# Replacements in a nanobody designed against ribosomal protein eS17

The target is small ribosomal subunit protein eS17 from Nitrososphaerota.

Target sequence: MGKVRTRKVKVLAKEILERYPNEISRSFEENKTLAGKLLKGQVSKKLRNRVAGYLTALAKRLEEKQKKEAESVTTSEEGLGLKEGTI

Starting nanobody, numbered sequentially along the chain: QVQLQESGGGLVQPGGSLRLSCAASGRTISGYNASWFRQAPGKEREFVATARGIGSSTFYADSVQGRFTVSRDNAKNTVYLQMNSLKPEDTAVYYCAIGNVFRSIREPDYWGQGTQVTVSS

Structure prediction before any mutation:
Amino acid sequence: MGKVRTRKVKVLAKEILERYPNEISRSFEENKTLAGKLLKGQVSKKLRNRVAGYLTALAKRLEEKQKKEAESVTTSEEGLGLKEGTI
Amino acid sequence: QVQLQESGGGLVQPGGSLRLSCAASGRTISGYNASWFRQAPGKEREFVATARGIGSSTFYADSVQGRFTVSRDNAKNTVYLQMNSLKPEDTAVYYCAIGNVFRSIREPDYWGQGTQVTVSS
């Protein structure tokens, strides 16, 4: 619940992103399987699930942001100018 | 240190096809969004397609949707753009680009030199 647990989730997620970016998806179940495989024996199920949830949320947010960037309305400008990917 | 070299451009008739390749060196493209842009004379450079580094999703500009297919082969460190049903409006210099998966696909980190594609009767 505290900042330490949130920071550990982000650290583990970042390592997975750096080493296996192409394996991460929009699917929580796929990311849970991936995190379980990579972190087996190192973390609790609860922490593994939190890492998978973080990866899933990040992947969805980045995909939506980049999908909008690809649309013709945004080709020559910042487009919506989504601040930090909100909306 | 990172270099991107496009190839496969040329002259083609309307309705024809071309396949562009982009060989990367100095860094693996794994973990990067790999994109194609194009610039026609007198126009601003525009986004064409991207093969994302996270989740293997691909996105296309509306003008090329259904005709172009972007793909990547991380083992060969190469990005491809298959262009079918080419139109005169597709005439441009095509650029390969890669960027960190967290950056805007409009602000890549590294650019290639470009390869000319000309679609003319």
């Amino acid at each position: 619940m505290g900042k330490v647990r949130t920071r550990k989730v982000k650290v583990l997620a970042k390592e997975i992103l750096e080493r296996y970016p192409n394996e991460i998806s929009r699917s929580f179940e796929e990311n849970k399987t991936l995190a379980g495989k990579l972190l087996k024996g190192q973390v609790s199920k609860k922490l593994r699930n939190r890492v998978a949830g973080y990866l899933t949320a990040l992947a969805k947010r980045l995909e939506e942001k980049q999908k909008k960037e690809a649309e013709s309305v945004t080709t020559s400008e910042e487009g919506l100018g989504l601040k930090e990917g909100t909306i | 240190q990172v270099q991107l070299q496009e190839s496969g451009g040329g002259l083609v008739q309307p309705g024809g096809s071309l396949r562009l390749s982009c060989a990367a060196s100095g860094r693996t493209i794994s973990g990067y969004n790999a994109s194609w842009f194009r610039q026609a004379p007198g126009k601003e450079r525009e986004f064409v397609a991207t093969a994302r580094g996270i989740g293997s999703s691909t996105f296309y500009a509306d003008s090329v949707q259904g005709r172009f297919t972007v793909s990547r082969d991380n083992a060969k460190n190469t990005v491809y753009l298959q262009m079918n049903s080419l139109k005169p409006e597709d005439t441009a210099v095509y650029y390969c680009a890669i960027g960190n998966v967290f950056r805007s696909i409009r602000e890549p980190d590294y650019w290639g030199q470009g390869t000319q594609v000309t679609v003319s009767s």

All structures and binding effects described here are predicted by computation, and none is measured.

## Round 1: Arg52Thr and Phe102Lys

In the binder's CDR2 loop, Arg52 lies against target Glu63 and hydrogen-bonds to target Gln66, while Phe102 in CDR3 rests on target Leu17 and Leu62. With both replaced, the predicted hold on the target is tighter, and this variant becomes the parent sequence for further replacements.

Thr52 only grazes the target. Lys102 makes a backbone hydrogen bond to target Lys65, and binder Arg103 loses one to target Gln66. These contacts do not explain the gain.

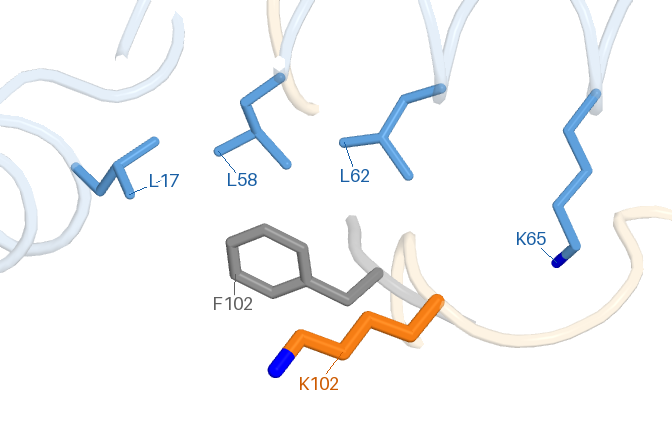
Phe102Lys near target Leu17, Leu62 and Lys65, with the old side chain gray, the new one orange and target residues blue. These views use one predicted model apiece and draw its polar contacts as dashes; the text counts only contacts that most of the models share.

## Round 2: Gly53Pro, Gly55Glu and Ser56Gly

In CDR2, Gly53 and Ser56 hydrogen-bond to target Asn22, and Gly55 pairs backbone to backbone with target Ile24. The variant's predicted interface is far worse than that of the parent sequence, which stays.

No reliable bound structure emerges. Proline restricts a backbone and glycine loosens it, so the combination may reshape this turn.

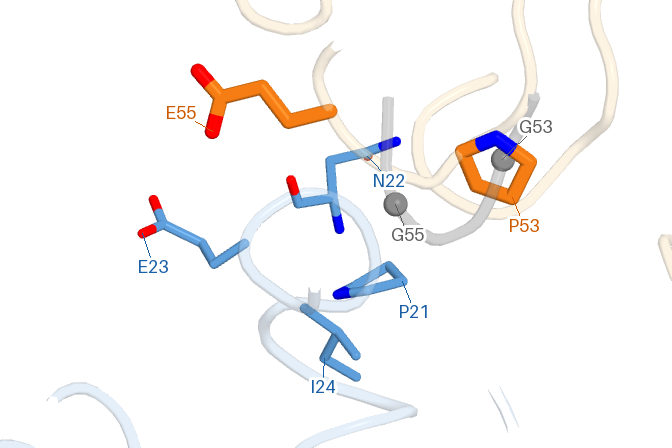
Gly53Pro and Gly55Glu with target Pro21, Asn22 and Ile24.

## Round 3: Gly53Pro and Gly55Glu

The same glycines, bonded to target Asn22 and Ile24, are replaced while Ser56 remains. The computed outcome is a steep decline, and the pair is dropped.

The binder's placement is again uncertain. Ser56Gly is therefore not needed for the loss, although either replacement might behave differently alone or in another background.

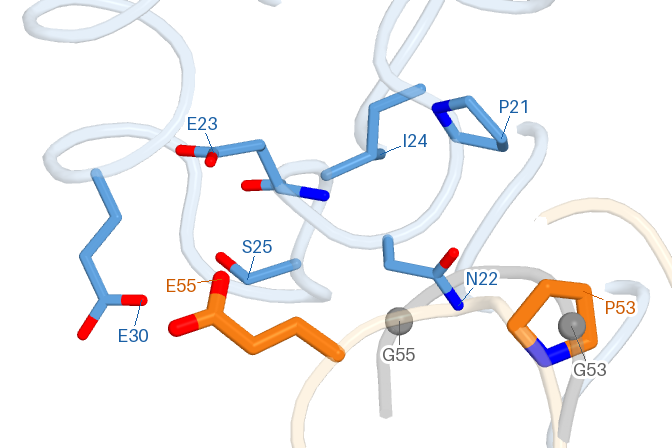
Gly53Pro and Gly55Glu beside target Asn22, Ile24 and Ser25.

## Round 4: Ile54Glu, Ser57Gln and Arg103Leu

In CDR2, Ile54 contacts target Ile24 and Leu62, and Ser57 hydrogen-bonds to target Glu63. CDR3's Arg103 skims target Lys65 and Glu69. The replacements render the binder far less potent in the prediction and are discarded.

The complex cannot be modelled confidently. A charge among the nonpolar neighbours of position 54 is one plausible cost.

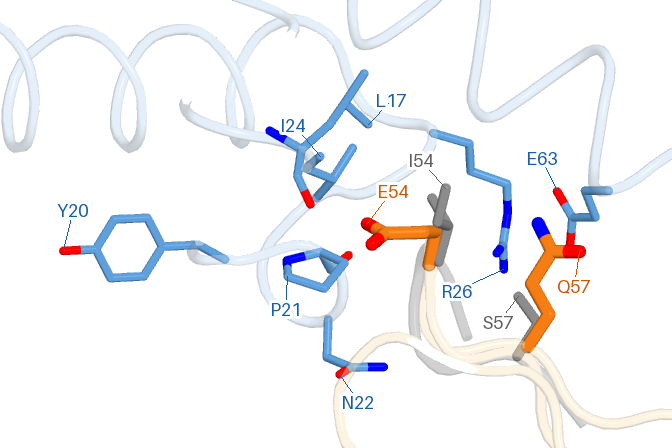
Ile54Glu and Ser57Gln with target Leu17, Ile24 and Glu63.

## Round 5: Phe59Gln and Ile105Ala

Phe59 in CDR2 covers Gln66, Lys67 and Ala70 on a target helix. Ile105 in CDR3 meets target Gln66, Glu69 and Ala70. According to the prediction, the variant binds far worse than the parent sequence, which is retained.

Its contacts are unresolved, but removing two large hydrophobic side chains probably leaves the helix poorly covered.

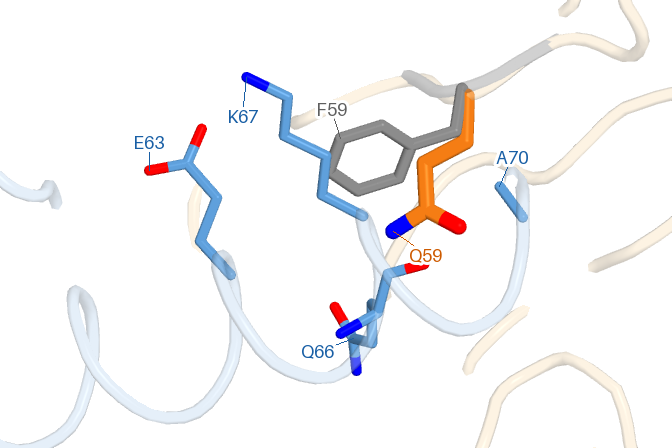
Phe59Gln with target Glu63, Gln66, Lys67 and Ala70.

## Round 6: Ser30Tyr, Asn33Ile and Ile54Met

In CDR1, Ser30 hydrogen-bonds to target Asn22 and Asn33 to target Gln66. Binder Ile54 sits against target Ile24 and Leu62. The modelled hold becomes much looser, so nothing carries forward.

No dependable pose is found. Lost polar contacts or a poorer fit at position 54 could each contribute.

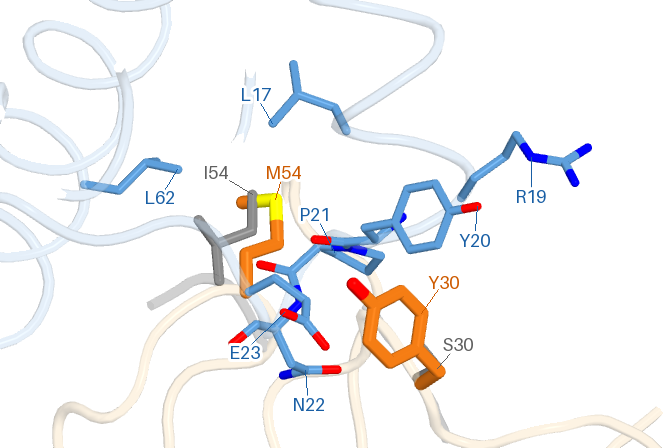
Ser30Tyr and Ile54Met near target Leu17, Asn22 and Leu62.

## Round 7: Asn33Pro, Ile54Leu and Arg106Asn

Binder Asn33 bonds to target Gln66, and binder Ile54 touches target Ile24 and Leu62. In CDR3, Arg106 hydrogen-bonds to the backbone of target Glu69 and Ala70. The computed interface is worse than that of the parent sequence, which stands.

The binding geometry is uncertain. Proline lacks asparagine's hydrogen-bonding amide, and Asn106 may be too short to reach the target backbone.

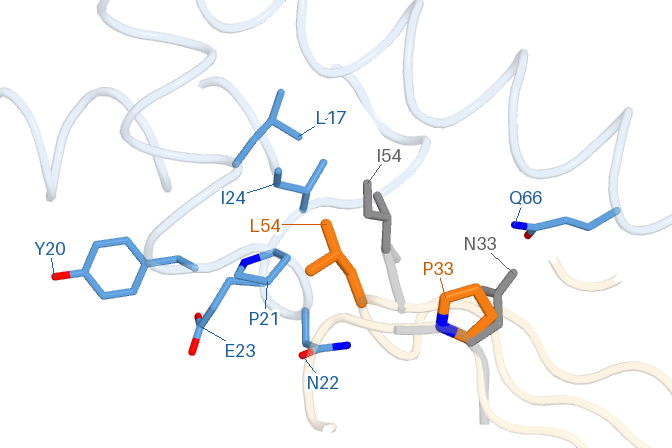
Asn33Pro and Ile54Leu with target Leu17, Ile24 and Gln66.

## Round 8: Ser56Val, Ser104Glu and Ile105Leu

Binder Ser56 bonds to the backbone of target Asn22. In CDR3, Ser104 brushes target Lys65 and Glu69, and Ile105 lies on the same helix. Predicted binding declines sharply, and the set is rejected.

No trustworthy complex results. Valine has no hydroxyl to donate a hydrogen bond, and Glu104 might repel target Glu69.

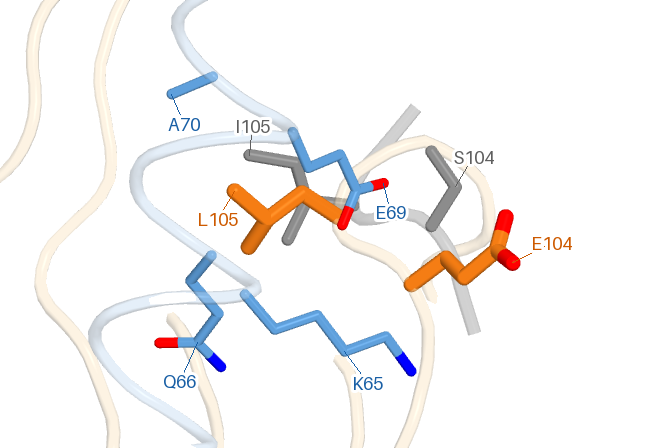
Ser104Glu and Ile105Leu with target Lys65, Gln66, Glu69 and Ala70.

## Round 9: Asn33Gly, Ile54Leu and Arg106Gln

These replacements remove the binder's Asn33 from target Gln66, its Ile54 from target Ile24 and Leu62, and its Arg106 from the helix backbone. They leave the binder less potent in the model, and the parent sequence remains.

The binder shifts, with Leu54 against target Ile24, Arg26 and Ala59. Gly33 has no stable partner, Gln106 makes only marginal contact, and binder Phe59 leaves target Gln66. New packing on target Leu62 and Val73 apparently fails to offset the lost hydrogen bonds.

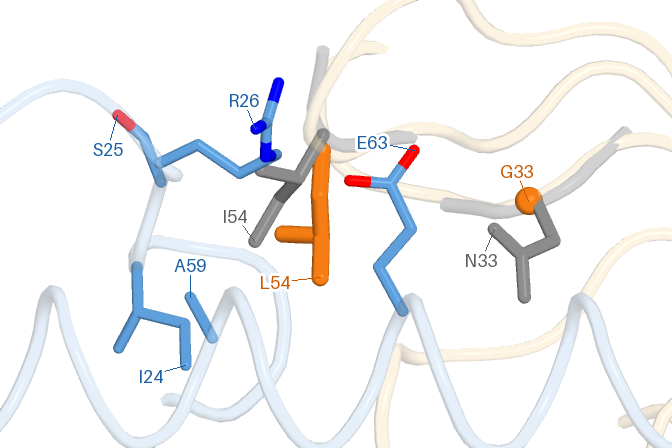
Asn33Gly and Ile54Leu with target Ile24, Arg26 and Ala59.

## Round 10: Gly53Leu, Ser56Asn and Ser104Phe

Binder Gly53 and Ser56 hydrogen-bond to target Asn22, while Ser104 lightly touches target Lys65 and Glu69. The variant is predicted to bind far worse than the parent sequence and is set aside.

All three side chains grow, so crowding is possible, but there is no reliable structure to confirm it.

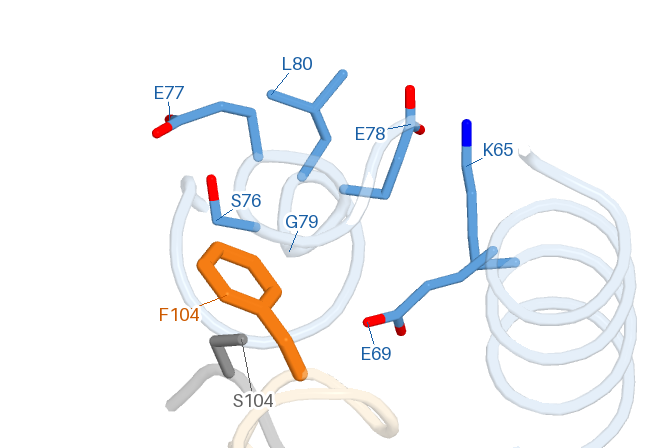
Ser104Phe with target Lys65, Glu69 and Ser76 through Leu80.

## Round 11: Phe59Ala, Arg103His and Ile105Leu

Binder Phe59 and Ile105 share target Gln66 and Ala70, and Arg103 grazes target Lys65 and Glu69. The expected hold is looser, leaving the parent sequence in place.

In a shifted pose, Ala59 scarcely reaches target Ala70, and His103 has no lasting contact. Leu105 keeps target Glu69 and Ala70 but loses Gln66, and binder Arg106 loses its hydrogen bonds. Poorer helix coverage seems to outweigh gains such as a salt bridge from Lys102 to target Glu18.

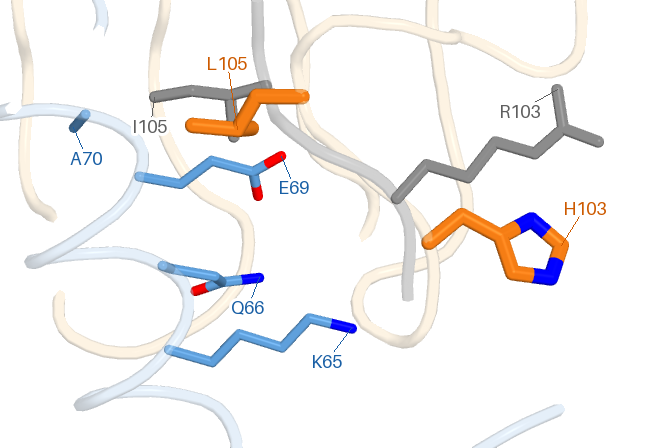
Arg103His and Ile105Leu beside target Lys65, Gln66, Glu69 and Ala70.

## Round 12: Ile54Leu, Gly55Asp and Ser104Gly

Binder Ile54 and Gly55 meet target Ile24 through side chain and backbone respectively, and Ser104 skims target Lys65 and Glu69. The modelled interface is far poorer than that of the parent sequence, which is kept.

The new contacts cannot be assigned. Altered branching at position 54 or added flexibility in CDR3 may contribute.

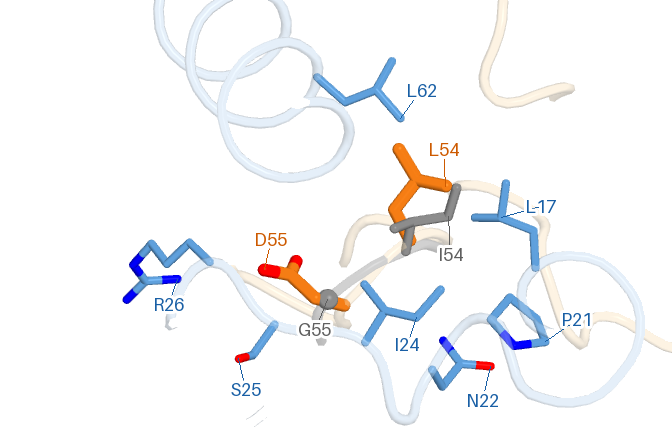
Ile54Leu and Gly55Asp with target Ile24, Arg26 and Leu62.

## Round 13: Gly31Thr, Gly53Pro and Lys102Leu

Gly31 in CDR1 brushes target Pro21 and Asn22. Binder Gly53 and Lys102 make backbone hydrogen bonds to target Asn22 and Lys65, respectively. The predicted outcome is an improvement, and the variant becomes the parent sequence.

Thr31 and Pro53 both rest on target Pro21, with Pro53 also meeting target Asn22. Leu102 lies against target Glu18, which gains a hydrogen bond from binder Asn100, and Ile54 trades target Ile24 for Leu17. Added packing on this helical patch probably helps. Gly53Pro also appears in rounds 2 and 3, so its value may depend on the accompanying residues.

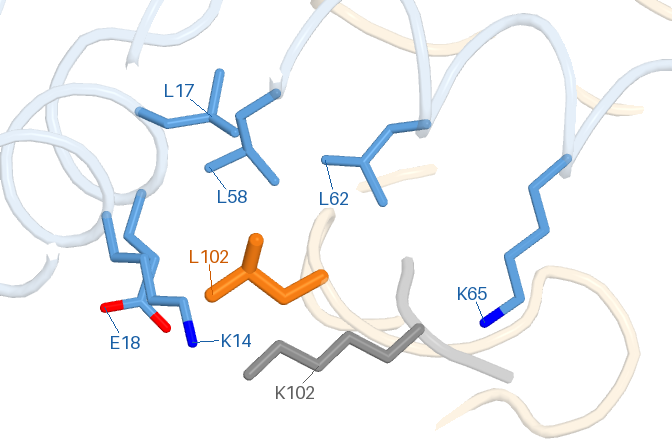
Lys102Leu with target Lys14, Leu17, Glu18 and Lys65.

## Round 14: Ser30Leu, Pro53Ile and Leu102Lys

Binder Ser30 makes a backbone hydrogen bond to target Asn22, Pro53 covers target Pro21 and Asn22, and Leu102 meets target Glu18. The replacements lower predicted potency and are not adopted.

Leu30 contacts target Asn22, and Ile53 keeps proline's partners. Lys102 lies on target Leu17 without pairing with Glu18, and binder Asn100 loses its hydrogen bond. The contacts reveal no single cause.

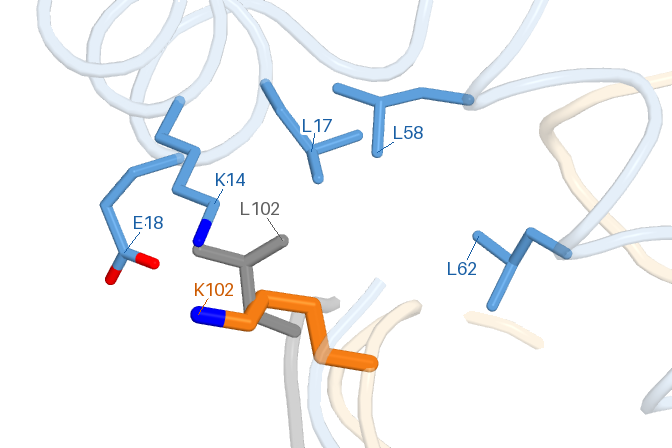
Leu102Lys with target Lys14, Leu17 and Glu18.

## Round 15: Thr31Ile, Ser104Val and Arg106His

Binder Thr31 rests on target Pro21, while Ser104 and Arg106 both hydrogen-bond to target Glu69. By prediction, the variant binds far worse than the parent sequence, which carries on.

No convincing pose appears. Valine lacks serine's hydroxyl and histidine lacks arginine's reach, so the bonds to target Glu69 may suffer.

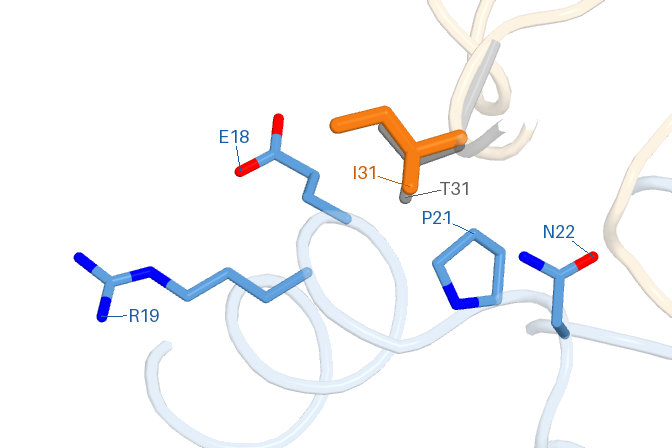
Thr31Ile near target Glu18, Arg19, Pro21 and Asn22.

## Round 16: Ala34Met, Gly55Glu and Asn100Arg

Ala34 in CDR1 has no steady target partner, Gly55 now only grazes target Ile24, and Asn100 in CDR3 bonds to target Glu18. The computed hold is tighter, and all three replacements enter the parent sequence.

Glu55 lies along target Ser25 and Arg26, forming a salt bridge with the arginine and a hydrogen bond to its backbone. Binder Ser57 switches from target Glu63 to Arg26. Met34 and Arg100 make no stable contact, so engagement of this target loop is the likeliest explanation, though indirect effects remain possible. Pro53 and Glu55, unfavorable together in round 3, are compatible in this background.

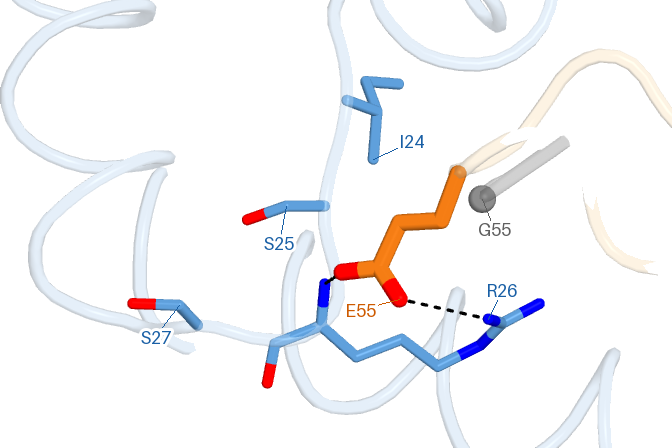
Gly55Glu with target Ile24, Ser25, Arg26 and Ser27.

## Round 17: Thr52Tyr and Phe59Lys

Binder Thr52 just reaches target Gln66, and Phe59 spans target Glu63, Gln66 and Lys67. The predicted interface is much worse than that of the parent sequence, so neither replacement stays.

The bound arrangement is uncertain. Tyrosine may fit poorly against the helix, while lysine substitutes a positive charge for an aromatic face near target Lys67.

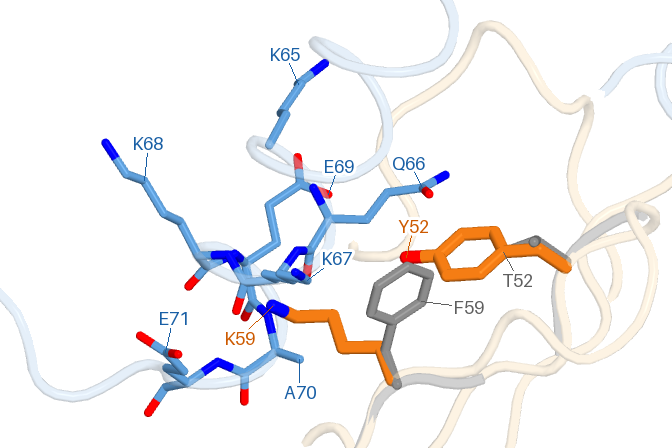
Thr52Tyr and Phe59Lys with target Gln66, Lys67 and Ala70.

## Round 18: Thr52Ser and Glu55Leu

Binder Thr52 has marginal contact with target Gln66, and Glu55 touches target Ser25 and forms a salt bridge with Arg26. Modelled binding improves, and both replacements are kept.

Ser52 and binder Asn33 now hydrogen-bond to target Gln66. Leu55 retains contact with target Ser25 and Arg26 and extends to Ala59 and Glu63, while binder Ile54 gains target Ala59 and Leu62. Broader packing and the new hydrogen bonds together appear to outweigh the lost salt bridge.

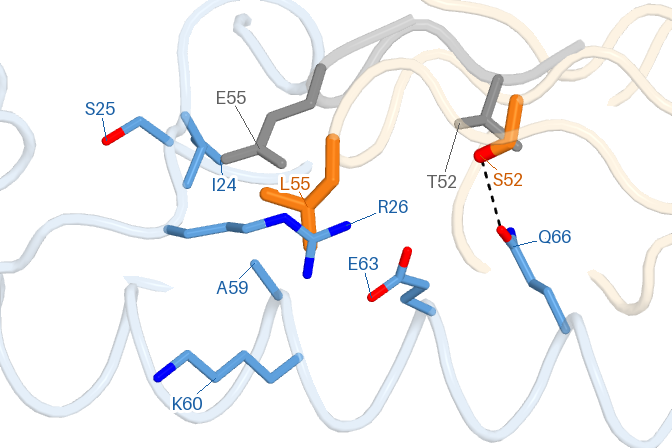
Thr52Ser and Glu55Leu with target Ser25, Arg26, Ala59, Glu63 and Gln66.

## The accumulated replacements

The round 18 variant is the best overall and is predicted to bind far better than the starting nanobody, with a confidently modelled interface. It carries Gly31Thr, Ala34Met, Arg52Ser, Gly53Pro, Gly55Leu, Asn100Arg and Phe102Leu.

Final sequence: QVQLQESGGGLVQPGGSLRLSCAASGRTISTYNMSWFRQAPGKEREFVATASPILSSTFYADSVQGRFTVSRDNAKNTVYLQMNSLKPEDTAVYYCAIGRVLRSIREPDYWGQGTQVTVSS

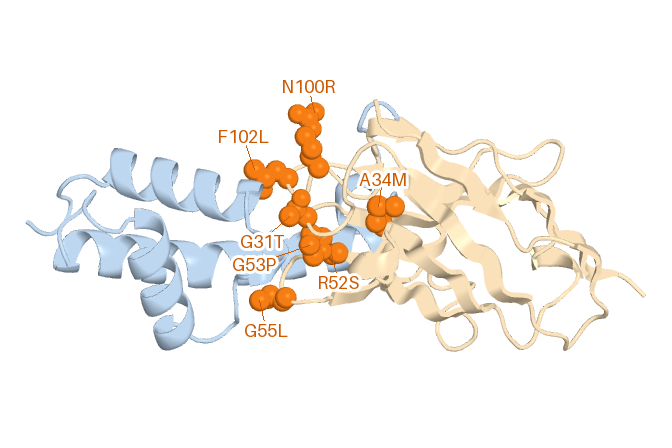
The whole final complex, with the target pale blue, the binder pale orange and side chains that differ from the start as orange spheres.

## What the predictions favor

Along the target helix from Glu63 to Ala70, the predictions favor hydrophobic cover from binder Phe59 and Ile105, supported by framework Phe47. Target Gln66 takes hydrogen bonds from the binder's small polar Asn33 and Ser52 and its Val101 backbone. The long binder Arg106 reaches the backbone of target Glu69 and Ala70.

Around target Leu17 and Pro21, the favored binder offers compact Thr31 and Pro53 alongside aliphatic Ile54, Val101 and Leu102. Binder position 55 can engage target Ser25 and Arg26 with glutamate or leucine, and leucine also reaches the adjacent helix.

The predictions argue against replacing binder Asn33, Ile54, Phe59, Ile105 or Arg106, since every variant that does so fares worse, as do those altering Ser30, Ser56, Arg103 or Ser104. Because each round combines replacements, these preferences are inferences, and a residue that appears in an unfavorable combination can still suit another parent sequence.